The target was a bacterial DUF4178 domain-containing protein, possibly just one domain of it. Its binding site consisted mostly of beta strands, with aromatic and aliphatic side chains set among lysines and arginines.

Target sequence: MLDFDKLFKESKGKPILYKGSTISRLDEFPISNEDTLIISIEKTNSSCRQGVTIDVTGHFEIDGQVYKKGKGLRMLFWEDTYNEPLKVFTKKGSVGVYNIWETITYHPFKNELGETVNKEYKAVHYWFNGAGMIVEEIENGRRYHCNDFRPSENFDAIVFTVQRIVK

The starting design was a 75-residue minibinder: KMTEEEAIEQLREVYREYKEQGSLTKEELESIFLGILQRYAEENNLPFLVYYDFFFDDDFFDDDSSIFYELLGIQ

The predicted pose of the binder on its target:
Amino acid sequence: MLDFDKLFKESKGKPILYKGSTISRLDEFPISNEDTLIISIEKTNSSCRQGVTIDVTGHFEIDGQVYKKGKGLRMLFWEDTYNEPLKVFTKKGSVGVYNIWETITYHPFKNELGETVNKEYKAVHYWFNGAGMIVEEIENGRRYHCNDFRPSENFDAIVFTVQRIVK
Amino acid sequence: KMTEEEAIEQLREVYREYKEQGSLTKEELESIFLGILQRYAEENNLPFLVYYDFFFDDDFFDDDSSIFYELLGIQ
């Protein structure tokens, strides 16, 4: 069963080599402060809902509205939602990019009587088992070929691009 | 349709299980929190933005319901 967890633990989260390909779980996408990004989901191939996270140290502006809290924010984009251009404000010189998926999950909790009760939740997942991205340079950005948690050598649970708007 | 009150209660419940029962890892807590917040945002036509560092403040959710809005970036 394909599982990159041990390799990424040994690399301390840095990209790994697998069958001649470099596999990442987090990509540091270079940007300049105030760059605007377009996220486009090109393909999905999974029974689980597939998505993308853009993680900033800083804040975002979307359709003229500023979103600023604390030191940083995540923006989540899903295969079935419209993605508006994302203006990025950061001093770091990059944003984090990674794929996500959603499942229905069940967790055993103990009630006040000490009894185990299974509770159902939707959960957003990343970075375990088969998860990994093959990153391709493209015009004004990158294309990401990704697994979700399933053991796959196809890296096609989601394929998406992140591109800077050319001024 | 999930209301603000329902979302806050689910977040509080999951956080108490994490803190008091030890039945969840931090990673599992985050995954469930993201799921609750995502469901709320979708059902209410809100952009989904999450302040990541907020999830791990041990006394954060005991205080008031405004914390939920900060997690979503809603003013």
């Amino acid at each position: 069963m394909l599982d990159f967890d041990k390799l990424f633990k040994e690399s301390k989260g840095k990209p790994i080599l697998y069958k001649g390909s470099t596999i990442s779980r987090l990509d540091e996408f270079p940007i300049s402060n105030e760059d605007t990004l377009i996220i486009s989901i090109e393909k999905t191939n999974s029974s689980c809902r597939q998505g993308v996270t853009i993680d900033v140290t800083g804040h975002f502006e979307i359709d003229g509205q500023v979103y600023k809290k604390g030191k940083g924010l995540r923006m989540l984009f899903w295969e079935d939602t419209y993605n508006e251009p994302l203006k990025v404000f950061t001093k770091k010189g990059s944003v984090g990019v990674y794929n996500i998926w959603e499942t229905i999950t069940y967790h055993p909790f103990k009630n006040e009587l000490g009894e185990t009760v299974n509770k159902e939740y939707k959960a957003v997942h990343y970075w375990f088992n088969g998860a990994g991205m093959i990153v391709e340079e493209i015009e004004n950005g990158r294309r990401y070929h990704c697994n979700d948690f399933r053991p796959s050598e196809n890296f096609d649970a989601i394929v998406f691009t992140v591109q800077r708007i050319v001024k | 349709k999930m209301t603000e009150e329902e979302a806050i209660e689910q977040l509080r419940e999951v956080y108490r299980e994490y803190k008091e029962q030890g039945s969840l890892t931090k990673e599992e807590l985050e995954s469930i929190f993201l799921g609750i917040l995502q469901r709320y945002a979708e059902e209410n036509n809100l952009p989904f933005l999450v302040y990541y560092d907020f999830f791990f403040d041990d006394d954060f959710f005991d205080d008031d319901s405004s914390i939920f809005y900060e997690l979503l970036g809603i003013q």

All structures and binding outcomes here came from a structure prediction model, and none was measured.

## Mutant 1

The binder mutations were E to I at position 28, E to R at position 42 and E to Y at position 70. In helix 2, E28 lay against target H107 and E42 formed a salt bridge with target R49, while E70 in helix 4 grazed target K69.

The mutant scored below the start. I28 kept its contact and Y70 rested on K69, but R42 put a positive charge beside R49, a likely cost.

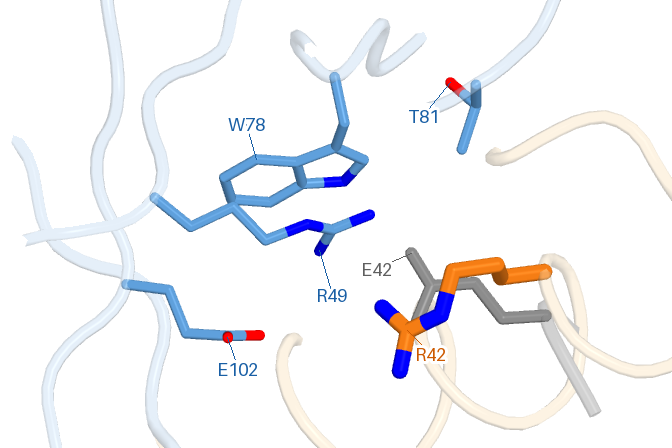
E to R at position 42 near target R49 and T81, with the old side chain gray, the new one orange and target residues blue. Only one of the repeated predictions is pictured each time, with dashes for its possible hydrogen bonds; the text follows the consensus of the predictions, so the two can differ.

## Mutant 2

Y to D at position 52 replaced a loop tyrosine that leaned on target R74.

Computed binding went up, making this the running best. D52 formed a backbone hydrogen bond with target G72. That probably extended the pairing of the binder's strand with the target's, outweighing the like charge of nearby target D55.

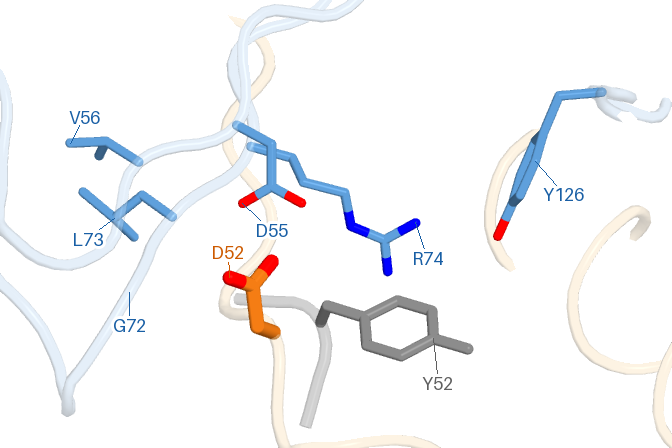
Y to D at position 52, with target D55, G72 and R74.

## Mutant 3

In helix 2, L to Y at position 34 changed a residue touching target V124.

This came out far behind in the prediction. Y34 reached target L76 as well, but binder E30 lost its salt bridge to target R74. The larger ring may have crowded that pair apart.

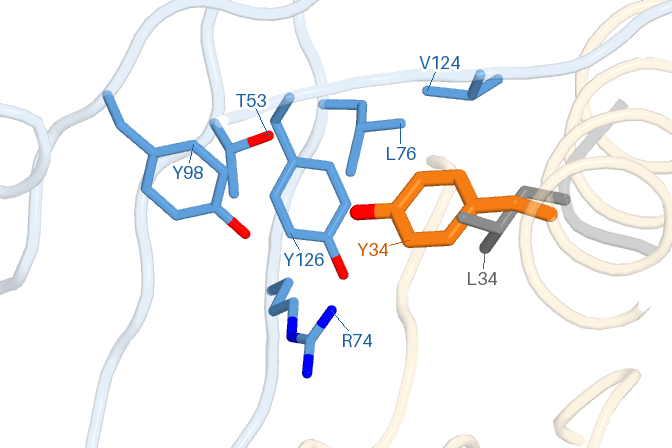
L to Y at position 34, with target R74, L76 and V124.

## Mutant 4

Two loop mutations came together, F to P at position 48 and G to S at position 73. F48 contacted target L76 and hydrogen-bonded to its backbone, whereas G73 had no steady partner.

The pair was predicted to be beneficial and was carried forward. P48 kept the backbone bond and added contact with target M75, while S73 hydrogen-bonded to target K69. Either could explain the gain.

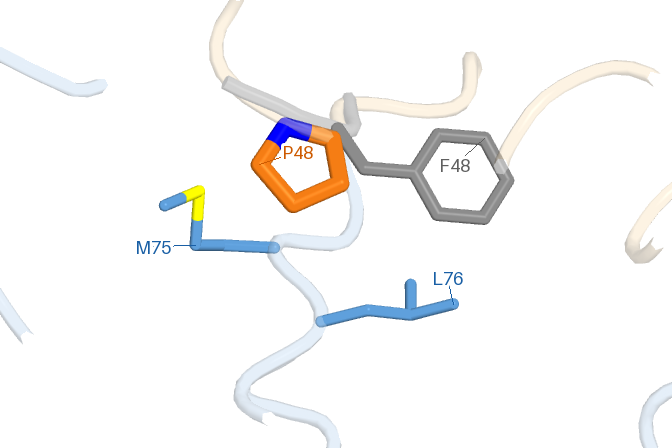
F to P at position 48, with target M75 and L76.

## Mutant 5

S to N at position 31 altered a helix 2 residue hydrogen-bonded to the backbone of target V124.

The change was predicted to be neutral and was not kept. N31 retained the backbone-to-backbone bond but traded serine's other bond for one to target H125, apparently an even exchange.

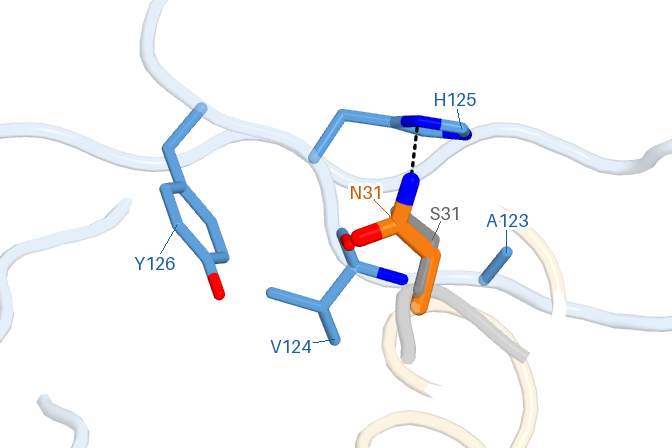
S to N at position 31, with target V124 and H125.

## Mutant 6

Helix 2 received E to D at position 30, I to A at position 32 and E to P at position 42. On the target, E30 bonded to R74 and Y126, I32 touched T105 and Y121, and E42 paired with R49.

Computed binding went down sharply, and the binder shifted. D30 kept its partners, but A32 lost T105 and P42 lost the salt bridge. Proline may also have distorted the helix, though no single mutation could be blamed.

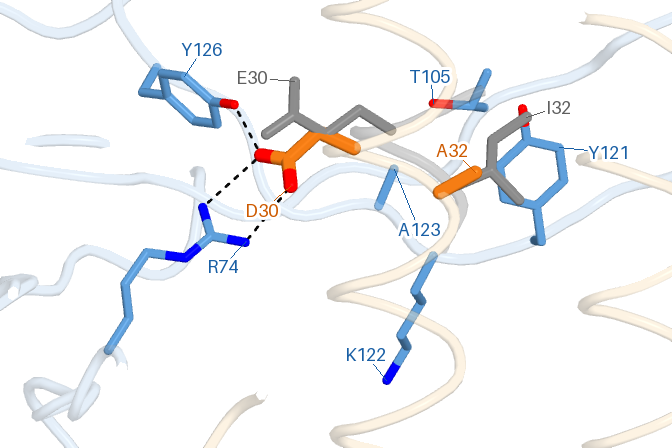
I to A at position 32 and E to D at position 30, with target R74, T105, Y121 and Y126.

## Mutant 7

S to N at position 31 returned alongside L to I at position 49. S31 bonded to target V124, and L49, in the binder's strand, nestled among target F60, Y67 and M75.

The mutant scored level with the running best, which stayed. N31 again reached target H125, and I49 kept leucine's partners while adding target L73. This hydrophobic patch seemed to accept either isomer.

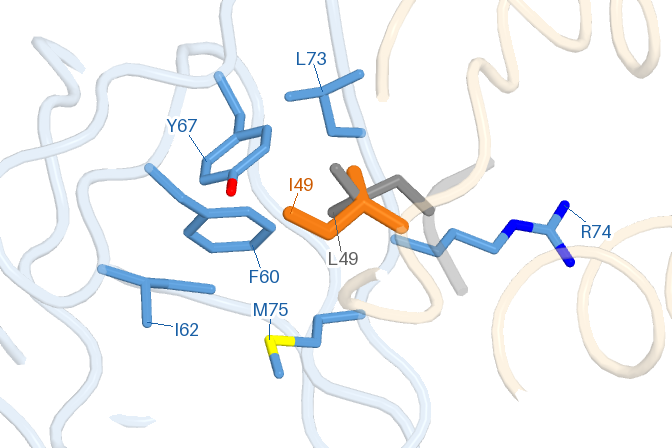
L to I at position 49, with target F60, Y67, L73 and M75.

## Mutant 8

S to T at position 23 modified a loop residue that only brushed target H107.

Computed binding held steady, and serine stayed. T23 merely skimmed target H107, P108 and F109, so its extra methyl group probably buried little surface.

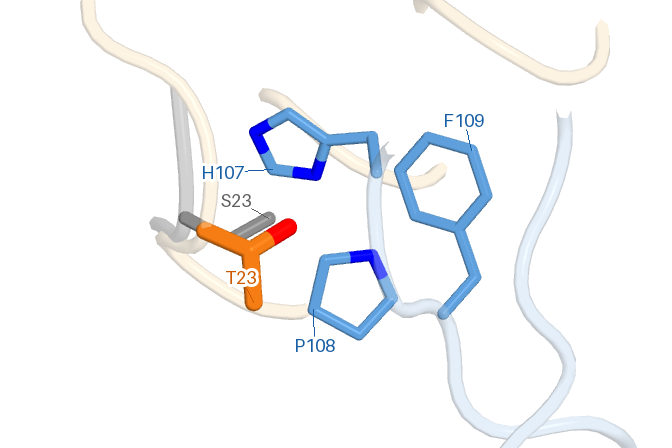
S to T at position 23, with target H107, P108 and F109.

## Mutant 9

Helix 1 took E to D at position 13 and V to E at position 14. E13 touched target F109 and formed a salt bridge with target K119, while V14 sat against target Y121.

The pair was predicted to be deleterious. Both new residues made only faint contact. Aspartate was plausibly too short for the bridge, and glutamate too polar to replace valine against the ring.

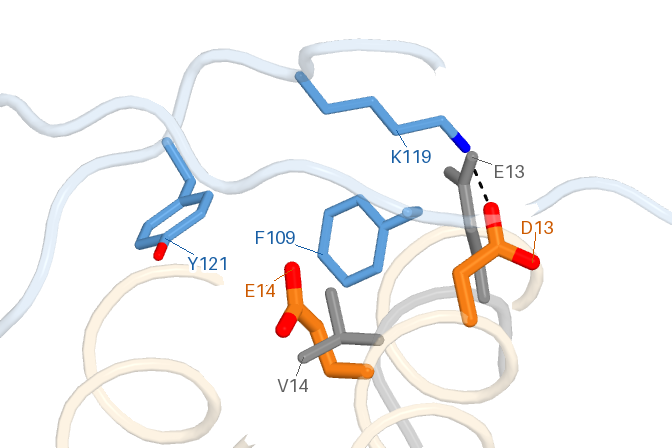
E to D at position 13 and V to E at position 14, with target F109, K119 and Y121.

## Mutant 10

This mutant combined V to F at position 14, I to Y at position 32 and V to E at position 50. V14 and I32 met target Y121 from separate helices, I32 also touched target T105, and the strand residue V50 paired with target R74's backbone.

It scored far below the running best. The binder could not be placed reliably, leaving no contacts to interpret. Overcrowding around Y121 was one possible cause.

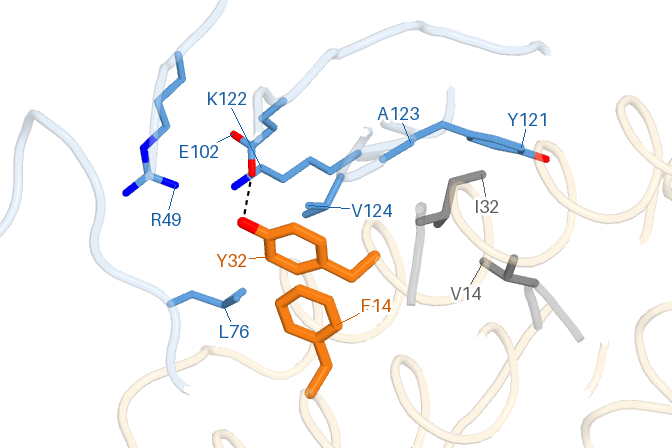
I to Y at position 32 and V to F at position 14, with target Y121, K122 and V124.

## Mutant 11

The mutations were E to N at position 13, Q to E at position 38 and P to F at position 48. E13 engaged target F109 and K119, Q38 in helix 2 hydrogen-bonded to target W78, and P48 touched target M75 and L76.

The combination came out behind in the prediction. N13 lost the K119 bridge and F48 lost M75. E38 gained salt bridges to target R49 and K122 but sat near the acidic target E102. The losses and repulsion may have outweighed the new bridges.

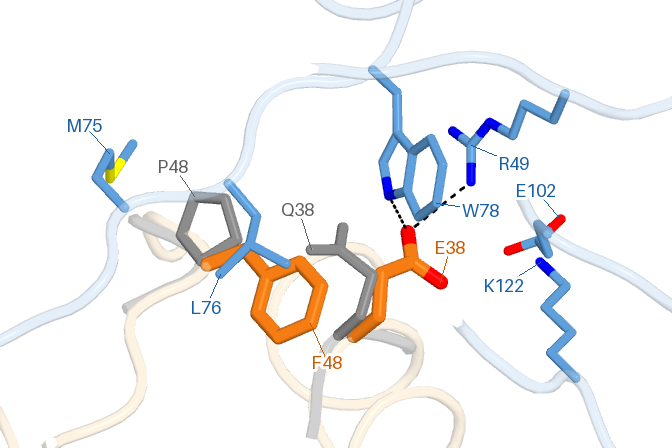
Q to E at position 38 and P to F at position 48, with target R49, M75, W78, E102 and K122.

## Mutant 12

The binder's strand received L to G at position 49 and Y to V at position 51. L49 occupied the patch of target F60, Y67 and M75, and Y51 lay along target K69.

Computed binding went down. V51 still touched K69, but G49 left the patch uncovered, and binder E70 and S73 lost contacts with K69. Reduced hydrophobic burial and a floppier strand were likely contributors.

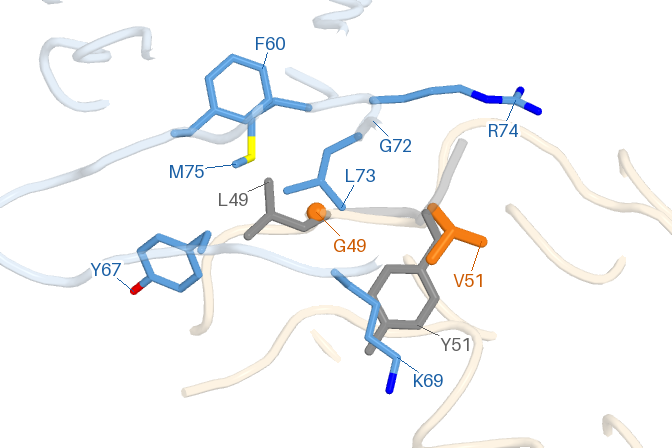
L to G at position 49 and Y to V at position 51, with target F60, Y67, K69 and M75.

## Mutant 13

Next came E to D at position 17, G to Q at position 35 and P to N at position 48. E17 in helix 1 rested on target F109, G35 in helix 2 hardly reached target K122, A123 and V124, and P48 contacted target M75 and L76.

The mutant scored above the running best and replaced it. D17 added a salt bridge to target K119 and a hydrogen bond to target Y121. Q35 lay across the stretch glycine had skimmed and hydrogen-bonded to target E102. N48 kept the backbone bond to L76. The added contacts suggested a closer fit along both helices.

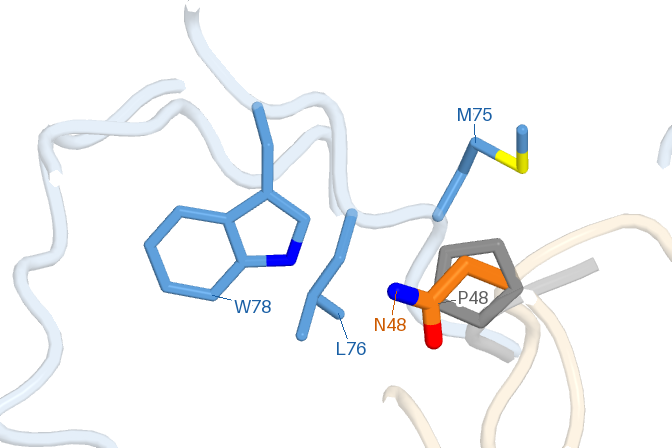
P to N at position 48, with target M75, L76 and W78.

## Mutant 14

I to V at position 74 shortened a loop residue lying against target Y67, K69 and L73.

The prediction was essentially unchanged, and isoleucine stayed. V74 made only marginal contact, and binder E70 lost its salt bridge to K69, suggesting that these particular contacts contributed little.

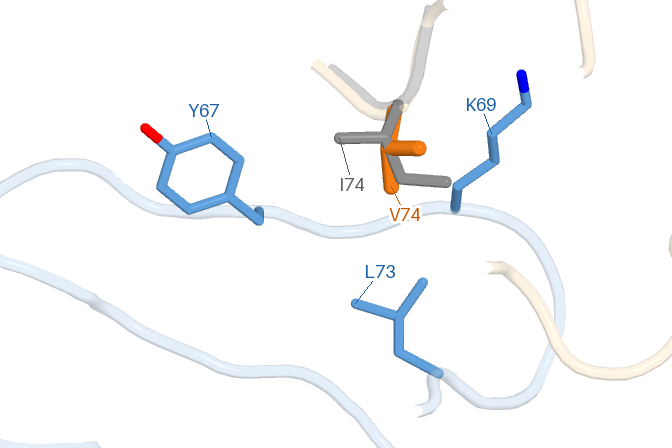
I to V at position 74, with target Y67, K69 and L73.

## Mutant 15

Q to G at position 35 removed the side chain contacting target E102, K122, A123 and V124.

The reversion was predicted to be deleterious. G35 lost the E102 bond, and binder D17 lost its bonds to target K119 and Y121. This single change showed that Q35 contributed to computed binding, probably by filling a gap and steadying the helices.

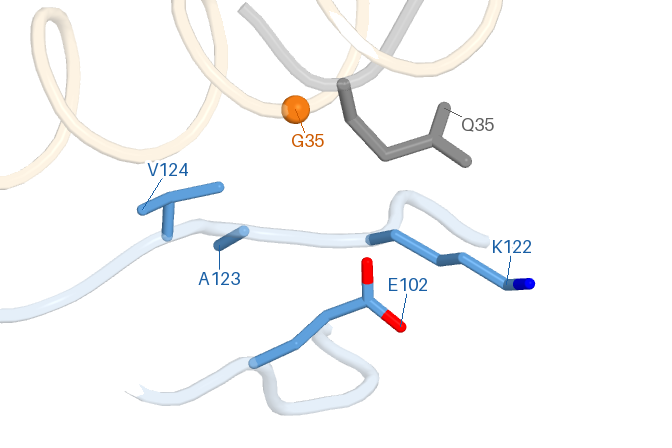
Q to G at position 35, with target E102, K122, A123 and V124.

## The overall best

Mutant 13 was the overall best, scoring far above the start with a confidently predicted interface. It differed from the start by carrying D17, Q35, N48, D52 and S73.

Final sequence: KMTEEEAIEQLREVYRDYKEQGSLTKEELESIFLQILQRYAEENNLPNLVYDDFFFDDDFFDDDSSIFYELLSIQ

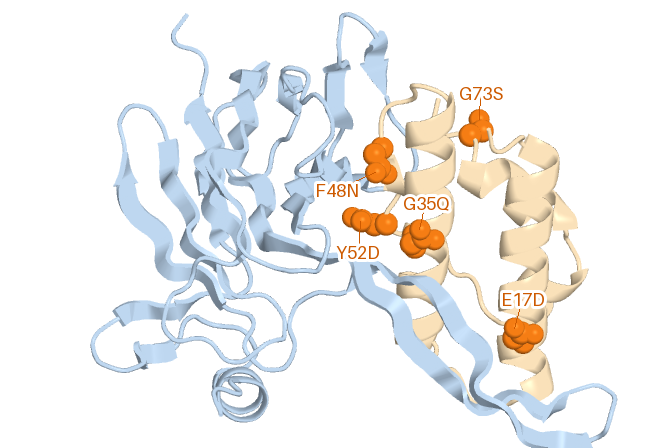
The final complex, with the target pale blue, the binder pale orange and side chains that differ from the start as orange spheres.

The predictions favored a binder whose residues 48, 50 and 52 paired backbone to backbone with target L76, R74 and G72. Aspartate beat tyrosine at position 52, while position 48 kept its bond with every side chain tried. Binder position 49 suited leucine or isoleucine against target F60, Y67 and M75.

Along the binder's helices, they favored glutamine at 35 reaching target E102, serine or asparagine at 31, and modest aliphatic residues at 14, 32 and 34 against target Y121 and V124. The best design also had acidic residues at 13, 17, 30 and 42 facing target K119, R74 and R49, although these were only varied in combinations.

The clearest things to avoid were tyrosine at 34 and glycine at 35. Combined mutants also argued, less directly, against glycine at 49, arginine or proline at 42, and acidic or bulky replacements for the aliphatic residues facing target Y121.